Interviewer: The target is a bacterial DNA-binding response regulator, possibly a single domain of it.

Target sequence: MLKKEMDGLEYQNLKINPLEQTVYYFGEEIPLTNREFQLLYLLLKYQGQVFSKRQIYEQITEDGERVDYHTVEITISRIRKKLEAYSGRTDFIITIRGRGYKFRK

Starting nanobody, numbered sequentially: QVQLQESGGGLVQPGGSLRLSCAASGSTSSIRLMGWYRQPPGKQREWVATIFSSGRTIYADSVKGRFAISRDNAKNTVYLQMNDLKPEDTAVYYCNAYTRGSESWGQGTQVTVSS

Folding the sequences together gives this model.
């Protein structure tokens, strides 16, 4: 899985480098775990698309890995806390009540 | 592995000033940023300000121009200078530190701005 799907993503001053698994905001690296990175990358890659917890789970877990769906909620919470600490913003990942999560437009 | 202790809270009149302190101990060389959060009565915690290891600072809109975050590296202490205080600044103020992959919180210090 190399090609264009691994190209960098950018939203305003949030920059994601999937090959290095790094995220920057205004040049400050936001250290993420592998799971946090993959979740953030998924949402930004499909900006504006709503993903359910199950869809996120299926996209960010490896074959044979068995984790609780609550891991998705915990991972989202950790990403939000880090984005707030590094950017002062809480509006990157939006909860769509009863449906799931998306990266804002 | 990082312990944080806030101090400097208290009761102040509107328009007054306070300086909060947050002393860090333990594995302080691993800290990437420190910040201040506050929890107003009956409300959720909200972010106030961040200072990065580079020295760069960012602020919530509600406090820009009134609050200043700074750091004394020799003392491993971060300060929040709060000027022109308003009743809406009443909250428990928490210090926070992020390392690579973890976070630490202080116990909080009460700030009350009463007319």
């Amino acid at each position: 899985m190399l090609k264009k799907e691994m190209d960098g993503l950018e939203y305003q001053n949030l920059k994601i480098n999937p090959l290095e698994q790094t995220v920057y905001y205004f040049g400050e690296e936001i250290p993420l775990t592998n799971r946090e990175f993959q979740l953030l990358y998924l949402l930004l890659k499909y900006q504006g698309q709503v993903f359910s917890k199950r869809q996120i789970y299926e996209q960010i877990t490896e074959d044979g890995e068995r984790v609780d769906y609550h891991t998705v909620e915990i991972t989202i919470s950790r990403i939000r806390k880090k984005l707030e600490a590094y950017s002062g913003r809480t509006d990157f990942i939006i909860t769509i009540r009863g449906r799931g999560y998306k990266f804002r437009k | 592995q990082v312990q944080l202790q806030e101090s400097g809270g208290g009761l102040v009149q509107p328009g007054g000033s306070l300086r909060l302190s947050c002393a860090a101990s333990g594995s302080t060389s691993s800290i990437r940023l420190m910040g201040w959060y506050r929890q107003p009565p009956g409300k959720q915690r909200e972010w106030v300000a961040t200072i990065f290891s580079s020295g760069r600072t960012i602020y919530a809109d509600s406090v820009k121009g009134r609050f200043a975050i700074s750091r004394d590296n020799a003392k491993n202490t971060v300060y929040l200078q709060m000027n022109d205080l308003k009743p809406e600044d009443t909250a428990v103020y928490y210090c926070n530190a992020y390392t690579r992959g973890s976070e630490s919180w202080g116990q909080g210090t009460q700030v009350t701005v009463s007319s």

Designer: All structures and outcomes here are computed, so experiments might show something different.

Interviewer: The first trial changes the binder with Arg32→Val in CDR1 and Ile58→Asn in CDR2. Is affinity gained or lost?

Designer: The starting design has no reliable pose, so neither residue has known partners. The variant is predicted to lose affinity. It also lacks a settled pose, leaving the loss unexplained.

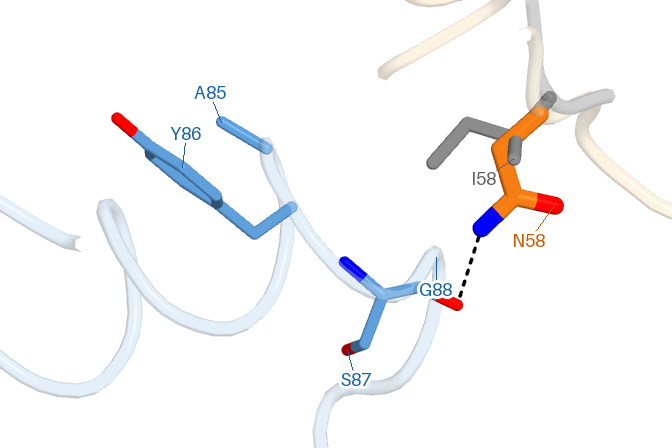
Ile58→Asn near target Ala85, Tyr86 and Ser87, with the old side chain gray, the new one orange and target residues blue. The close-ups each come from a single predicted structure, whose polar contacts are dashed; the text goes by what most predictions agree on, which may be fewer bonds.

Interviewer: What is the expected effect of Arg56→Ile in CDR2 with Arg100→Tyr in CDR3?

Designer: They are expected to diminish binding. Two positive charges go, but with neither design placed confidently, I can't name a lost contact.

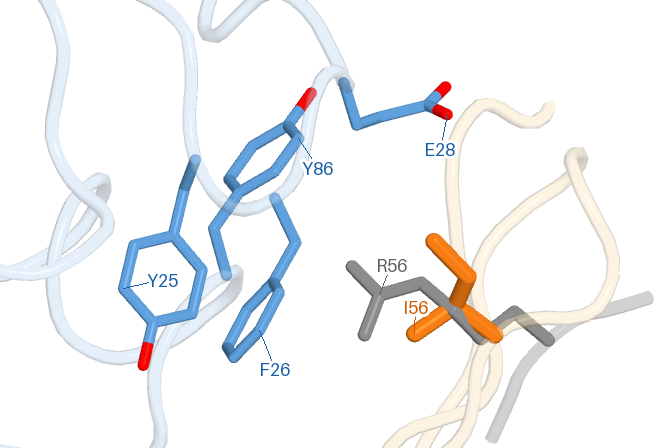
Arg56→Ile near target Phe26, Glu28 and Tyr86.

Interviewer: Claim: Glu103→Gly in CDR3 makes a better binder. Agree or disagree?

Designer: Agree, it is predicted to bind far better, and it becomes the working design. A confident pose emerges, although Gly103 makes no lasting target contact. Perhaps removing the charge or freeing the backbone lets CDR3 settle.

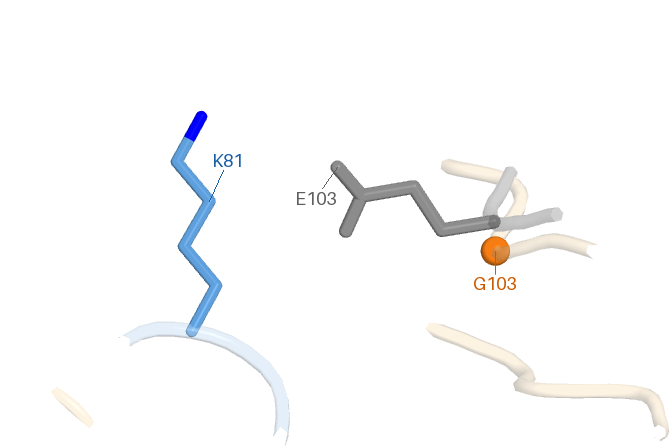
Glu103→Gly near target Lys81.

Interviewer: Tyr98 in CDR3 rests against the target's helical Lys82 and Ala85. After Tyr98→Asn, how well does the nanobody bind?

Designer: Much less well, the model predicts, and the pose becomes uncertain. Small, polar asparagine probably cannot cover the helix as the ring does.

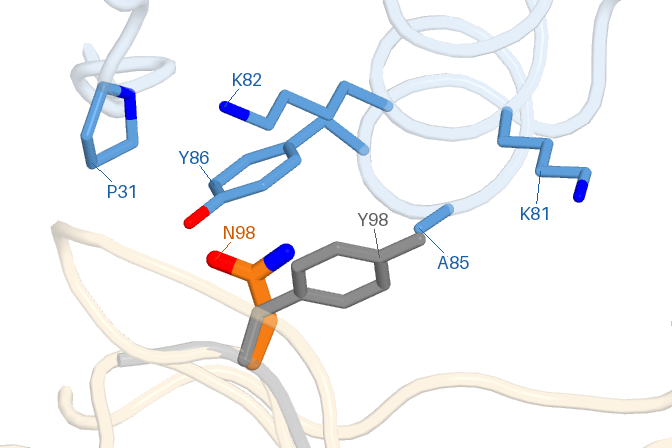
Tyr98→Asn, laid onto the earlier pose, near target Lys81, Lys82 and Ala85.

Interviewer: Gly101 in CDR3 has no stable partner on the target. Does Gly101→Ser strengthen binding?

Designer: Yes, in the prediction, so it joins the working design. Ser101 finds no stable partner either, and binder Ser54 loses its hydrogen bond to target Glu28, so contacts don't explain the gain. Serine may restrain the loop.

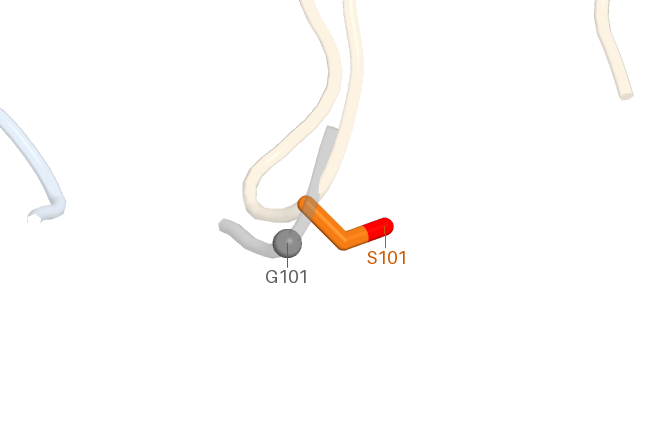
Gly101→Ser, with no target residue close enough to draw.

Interviewer: Leu33 in CDR1 lies against target Ala85 and Tyr86. Does Leu33→Phe gain or lose affinity?

Designer: The predicted loss is large. Phe33 keeps those partners and reaches target Pro31, and CDR2 adds contacts, but binder Tyr98 comes off Ala85. The larger ring may crowd that tyrosine.

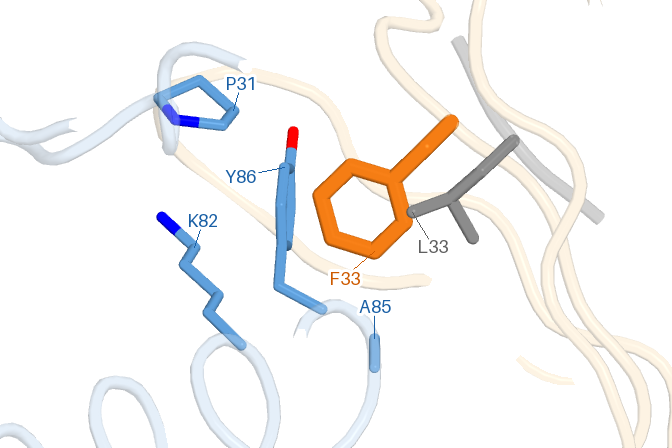
Leu33→Phe near target Pro31, Ala85 and Tyr86.

Interviewer: Binder Arg100 forms a salt bridge with target Glu29 and leans on Pro31, both in a loop. What should Arg100→Ile do?

Designer: It is expected to diminish binding sharply. Ile100 still touches Pro31, and its backbone hydrogen-bonds to target Lys82, but the salt bridge is gone. That charge pairing seems hard to replace.

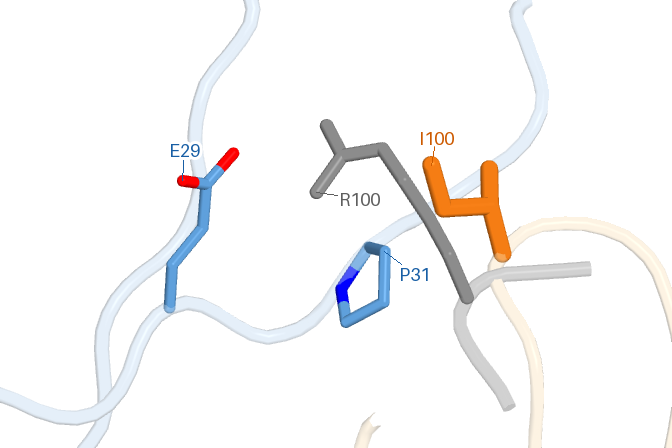
Arg100→Ile near target Glu29 and Pro31.

Interviewer: Binder Ile58 sits against target Ser87. Claim: Ile58→Leu improves on the working design.

Designer: Disagree; it is predicted to bind worse. Leucine touches the same serine, so the contacts offer no explanation. Isoleucine's branching may simply fit better.

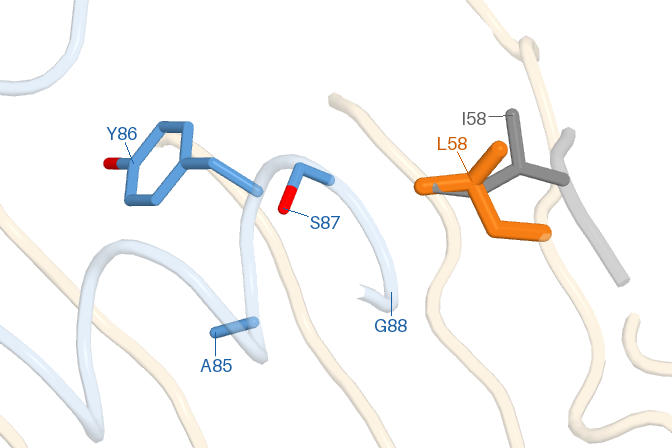
Ile58→Leu near target Tyr86 and Ser87.

Interviewer: Binder Arg32 hydrogen-bonds to target Tyr86 and the Glu29 backbone, and touches Pro31. How is binding after Arg32→Thr together with Ile58→Leu, beside Ser87?

Designer: Probably weaker than before, by the prediction. Thr32 keeps only the Tyr86 bond, and Leu58 stays on Ser87. Contacts gained by binder Ser54, Arg56 and Tyr98 don't compensate. Since Leu58 is unfavorable alone, threonine's share is unclear.

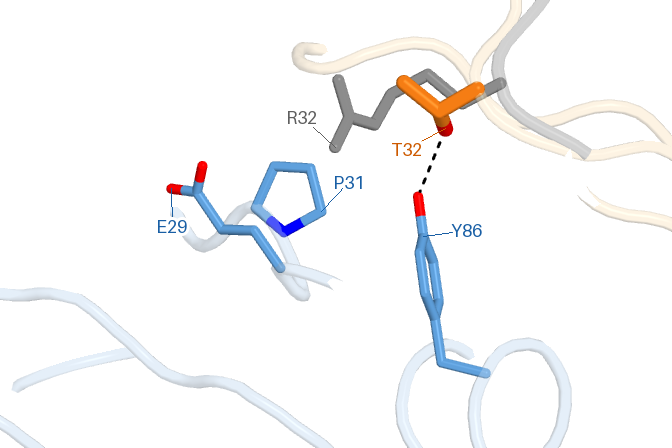
Arg32→Thr near target Glu29, Pro31 and Tyr86.

Interviewer: Phe52 in CDR2 meets target Glu28 and Tyr86, while binder Arg100 pairs with Glu29. Does Phe52→Lys with Arg100→Tyr strengthen binding?

Designer: No, predicted binding gets far weaker, and no dependable pose remains. Aromatic packing and a salt bridge are given up together, so either could be responsible.

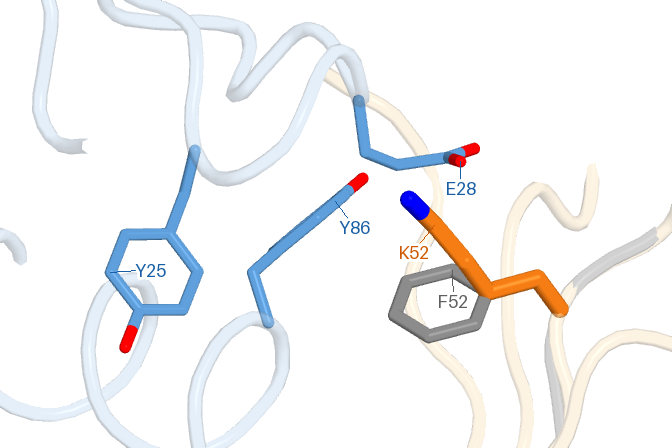
Phe52→Lys, laid onto the earlier pose, near target Tyr25, Glu28 and Tyr86.

Interviewer: Thr50 in CDR2 hydrogen-bonds to the backbone of target Ala85. Tell me whether Thr50→Ile gains or loses affinity.

Designer: It loses a great deal in the model, which can no longer place the binder confidently. Isoleucine lacks the hydroxyl and adds bulk, probably spoiling a close polar contact.

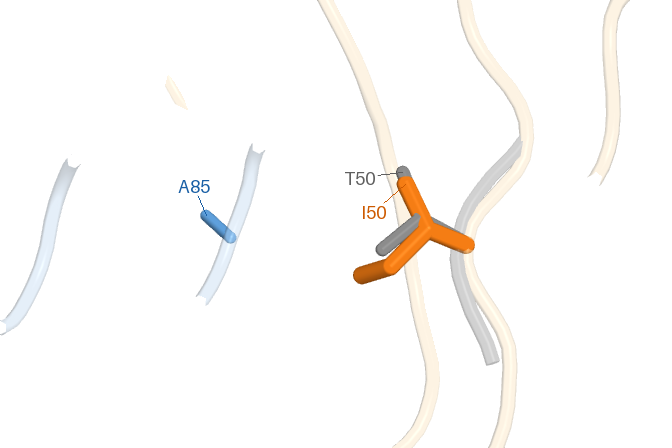
Thr50→Ile, laid onto the earlier pose, near target Ala85.

Interviewer: What is expected of Arg32→Ser, at the binder position touching target Glu29, Pro31 and Tyr86?

Designer: Diminished binding is expected. Like threonine, serine keeps the Tyr86 bond but loses Glu29 and Pro31. With this change isolated, arginine's long reach looks useful.

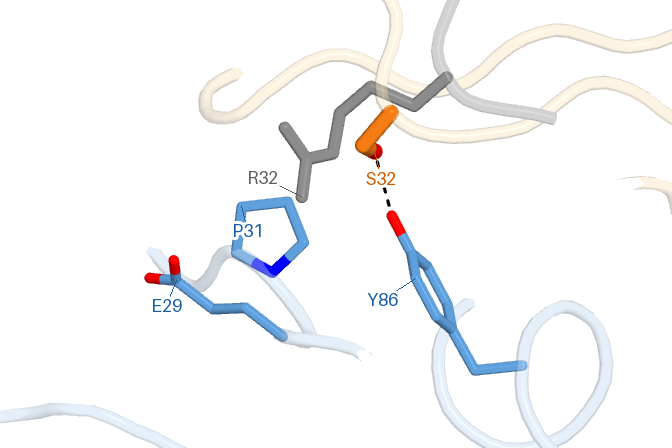
Arg32→Ser near target Glu29, Pro31 and Tyr86.

Interviewer: Binder Tyr98 now rests on target Ala85, and Arg100 on Glu29 and Pro31. Claim: Tyr98→Glu with Arg100→Val binds better.

Designer: Disagree; the prediction is worse. Glu98 makes a salt bridge with target Lys81, while Val100 keeps Pro31 and bonds to Lys82 through its backbone. The new charge pair apparently doesn't repay losing both the ring and the Glu29 bridge.

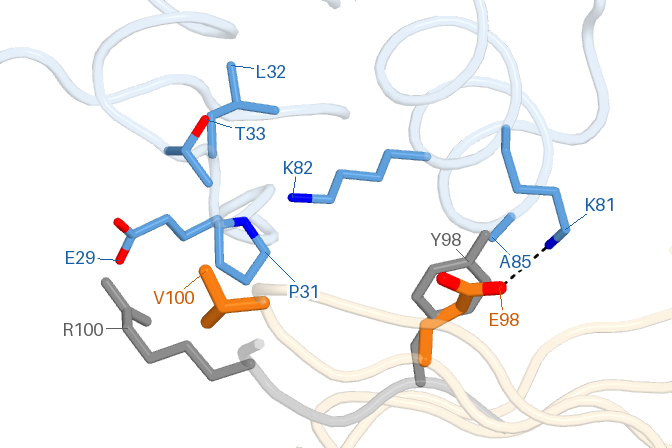
Tyr98→Glu and Arg100→Val near target Glu29, Pro31, Lys81 and Ala85.

Interviewer: How well does the binder do after Arg100→Pro, again at the partner of target Glu29 and Pro31?

Designer: Far less well in the prediction, with no trustworthy pose. Proline removes the charge, as isoleucine and valine do, and may also distort CDR3.

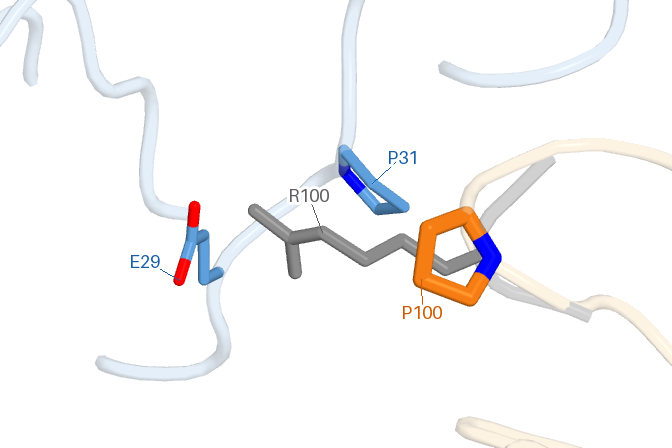
Arg100→Pro near target Glu29 and Pro31.

Interviewer: Binder Leu33 touches target Ala85 and Tyr86, and Tyr98 touches Ala85. Does Leu33→Phe with Tyr98→Trp strengthen binding?

Designer: Yes, binding is predicted to strengthen, and both enter the working design. Phe33 covers target Pro31, Lys82, Ala85 and Tyr86, while Trp98 lies along Arg78, Lys81 and Lys82, whose long side chains suit a broad ring. In CDR2, Ser54 and Arg56 engage target Glu28, and Ile58 shifts from Ser87 to Tyr86.

Phe33 alone is strongly unfavorable, so its effect seems to depend on its neighbor: tryptophan, lying away from Ala85, may leave it room. Trp98 is never tried alone, so the credit goes to the pair.

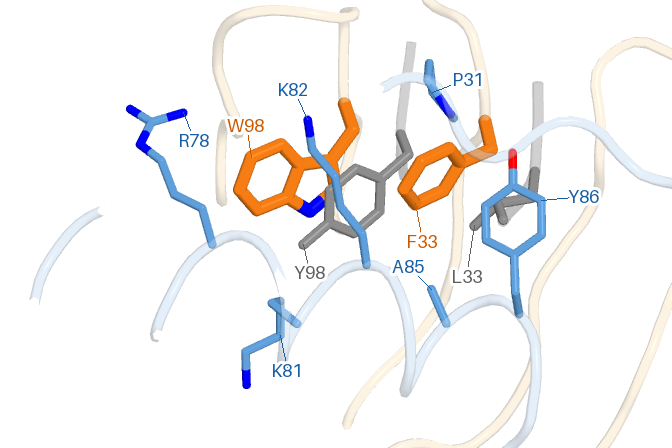
Leu33→Phe and Tyr98→Trp near target Pro31, Arg78, Lys81, Lys82, Ala85 and Tyr86.

Interviewer: Ser102 in CDR3 only grazes target Arg78. Does Ser102→Asp gain or lose affinity?

Designer: Neither; predicted affinity is about the same, and serine stays. Aspartate also just brushes Arg78, probably too loosely for the opposite charges to help.

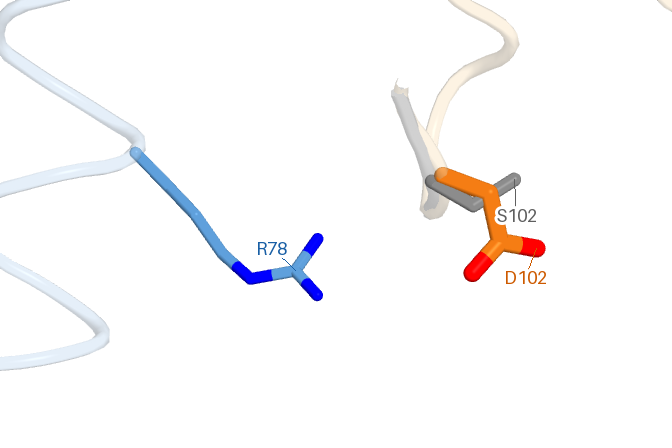
Ser102→Asp near target Arg78.

Interviewer: Binder Arg32 now forms a salt bridge with target Glu29 and touches Pro31, and Trp98 covers Arg78, Lys81 and Lys82. What is the expected effect of Arg32→Tyr with Trp98→Arg?

Designer: They are expected to diminish binding greatly, and the pose turns unreliable. Tyrosine cannot keep the salt bridge, and arginine would face a positive patch. Either or both could explain it.

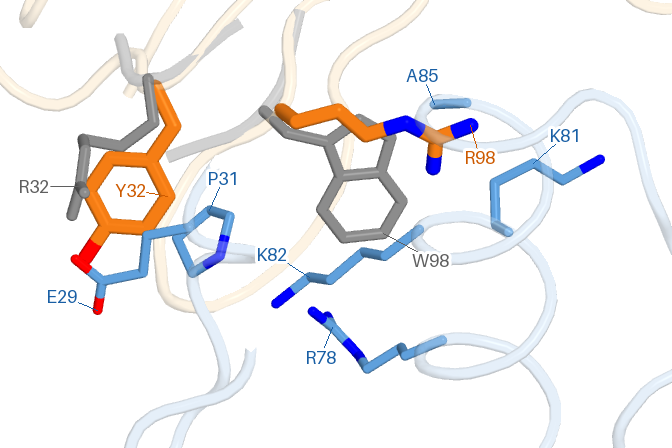
Arg32→Tyr and Trp98→Arg, laid onto the earlier pose, near target Glu29, Pro31, Arg78, Lys81 and Lys82.

Interviewer: Which design comes out best?

Designer: The one carrying Glu103→Gly, Gly101→Ser, Leu33→Phe and Tyr98→Trp. It has a confident modelled interface and is predicted to bind far better than the start.

Final sequence: QVQLQESGGGLVQPGGSLRLSCAASGSTSSIRFMGWYRQPPGKQREWVATIFSSGRTIYADSVKGRFAISRDNAKNTVYLQMNDLKPEDTAVYYCNAWTRSSGSWGQGTQVTVSS

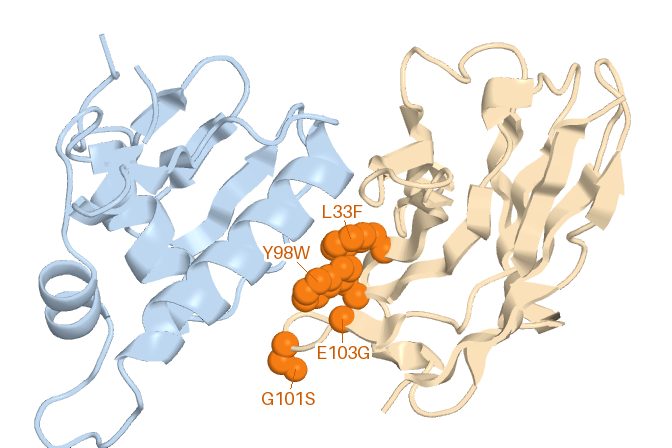
The whole final complex, with the target pale blue, the binder pale orange and the changed side chains as orange spheres.

Interviewer: What does this target want from a binder?

Designer: The predictions favor positive charge against its acidic loop and aromatic rings against its basic helix. At the loop, binder Arg32 and Arg100 pair with Glu29 and lean on Pro31, while Ser54 and Arg56 engage Glu28. At the helix, Trp98 covers Arg78, Lys81 and Lys82, with framework Trp105 on Lys81 and Trp47 on Glu84 and Gly88. Binder Phe33 and Phe52 span loop and helix, meeting target Tyr86 alongside Ile58, and Thr50 offers a small hydroxyl to the Ala85 backbone. In CDR3, Ser101 and Gly103 are favored, perhaps for loop shape.

The predictions argue against replacing Arg32 or Arg100 with uncharged residues, giving up the ring at 98, putting isoleucine at 50 or leucine at 58, and introducing Phe33 while Tyr98 remains.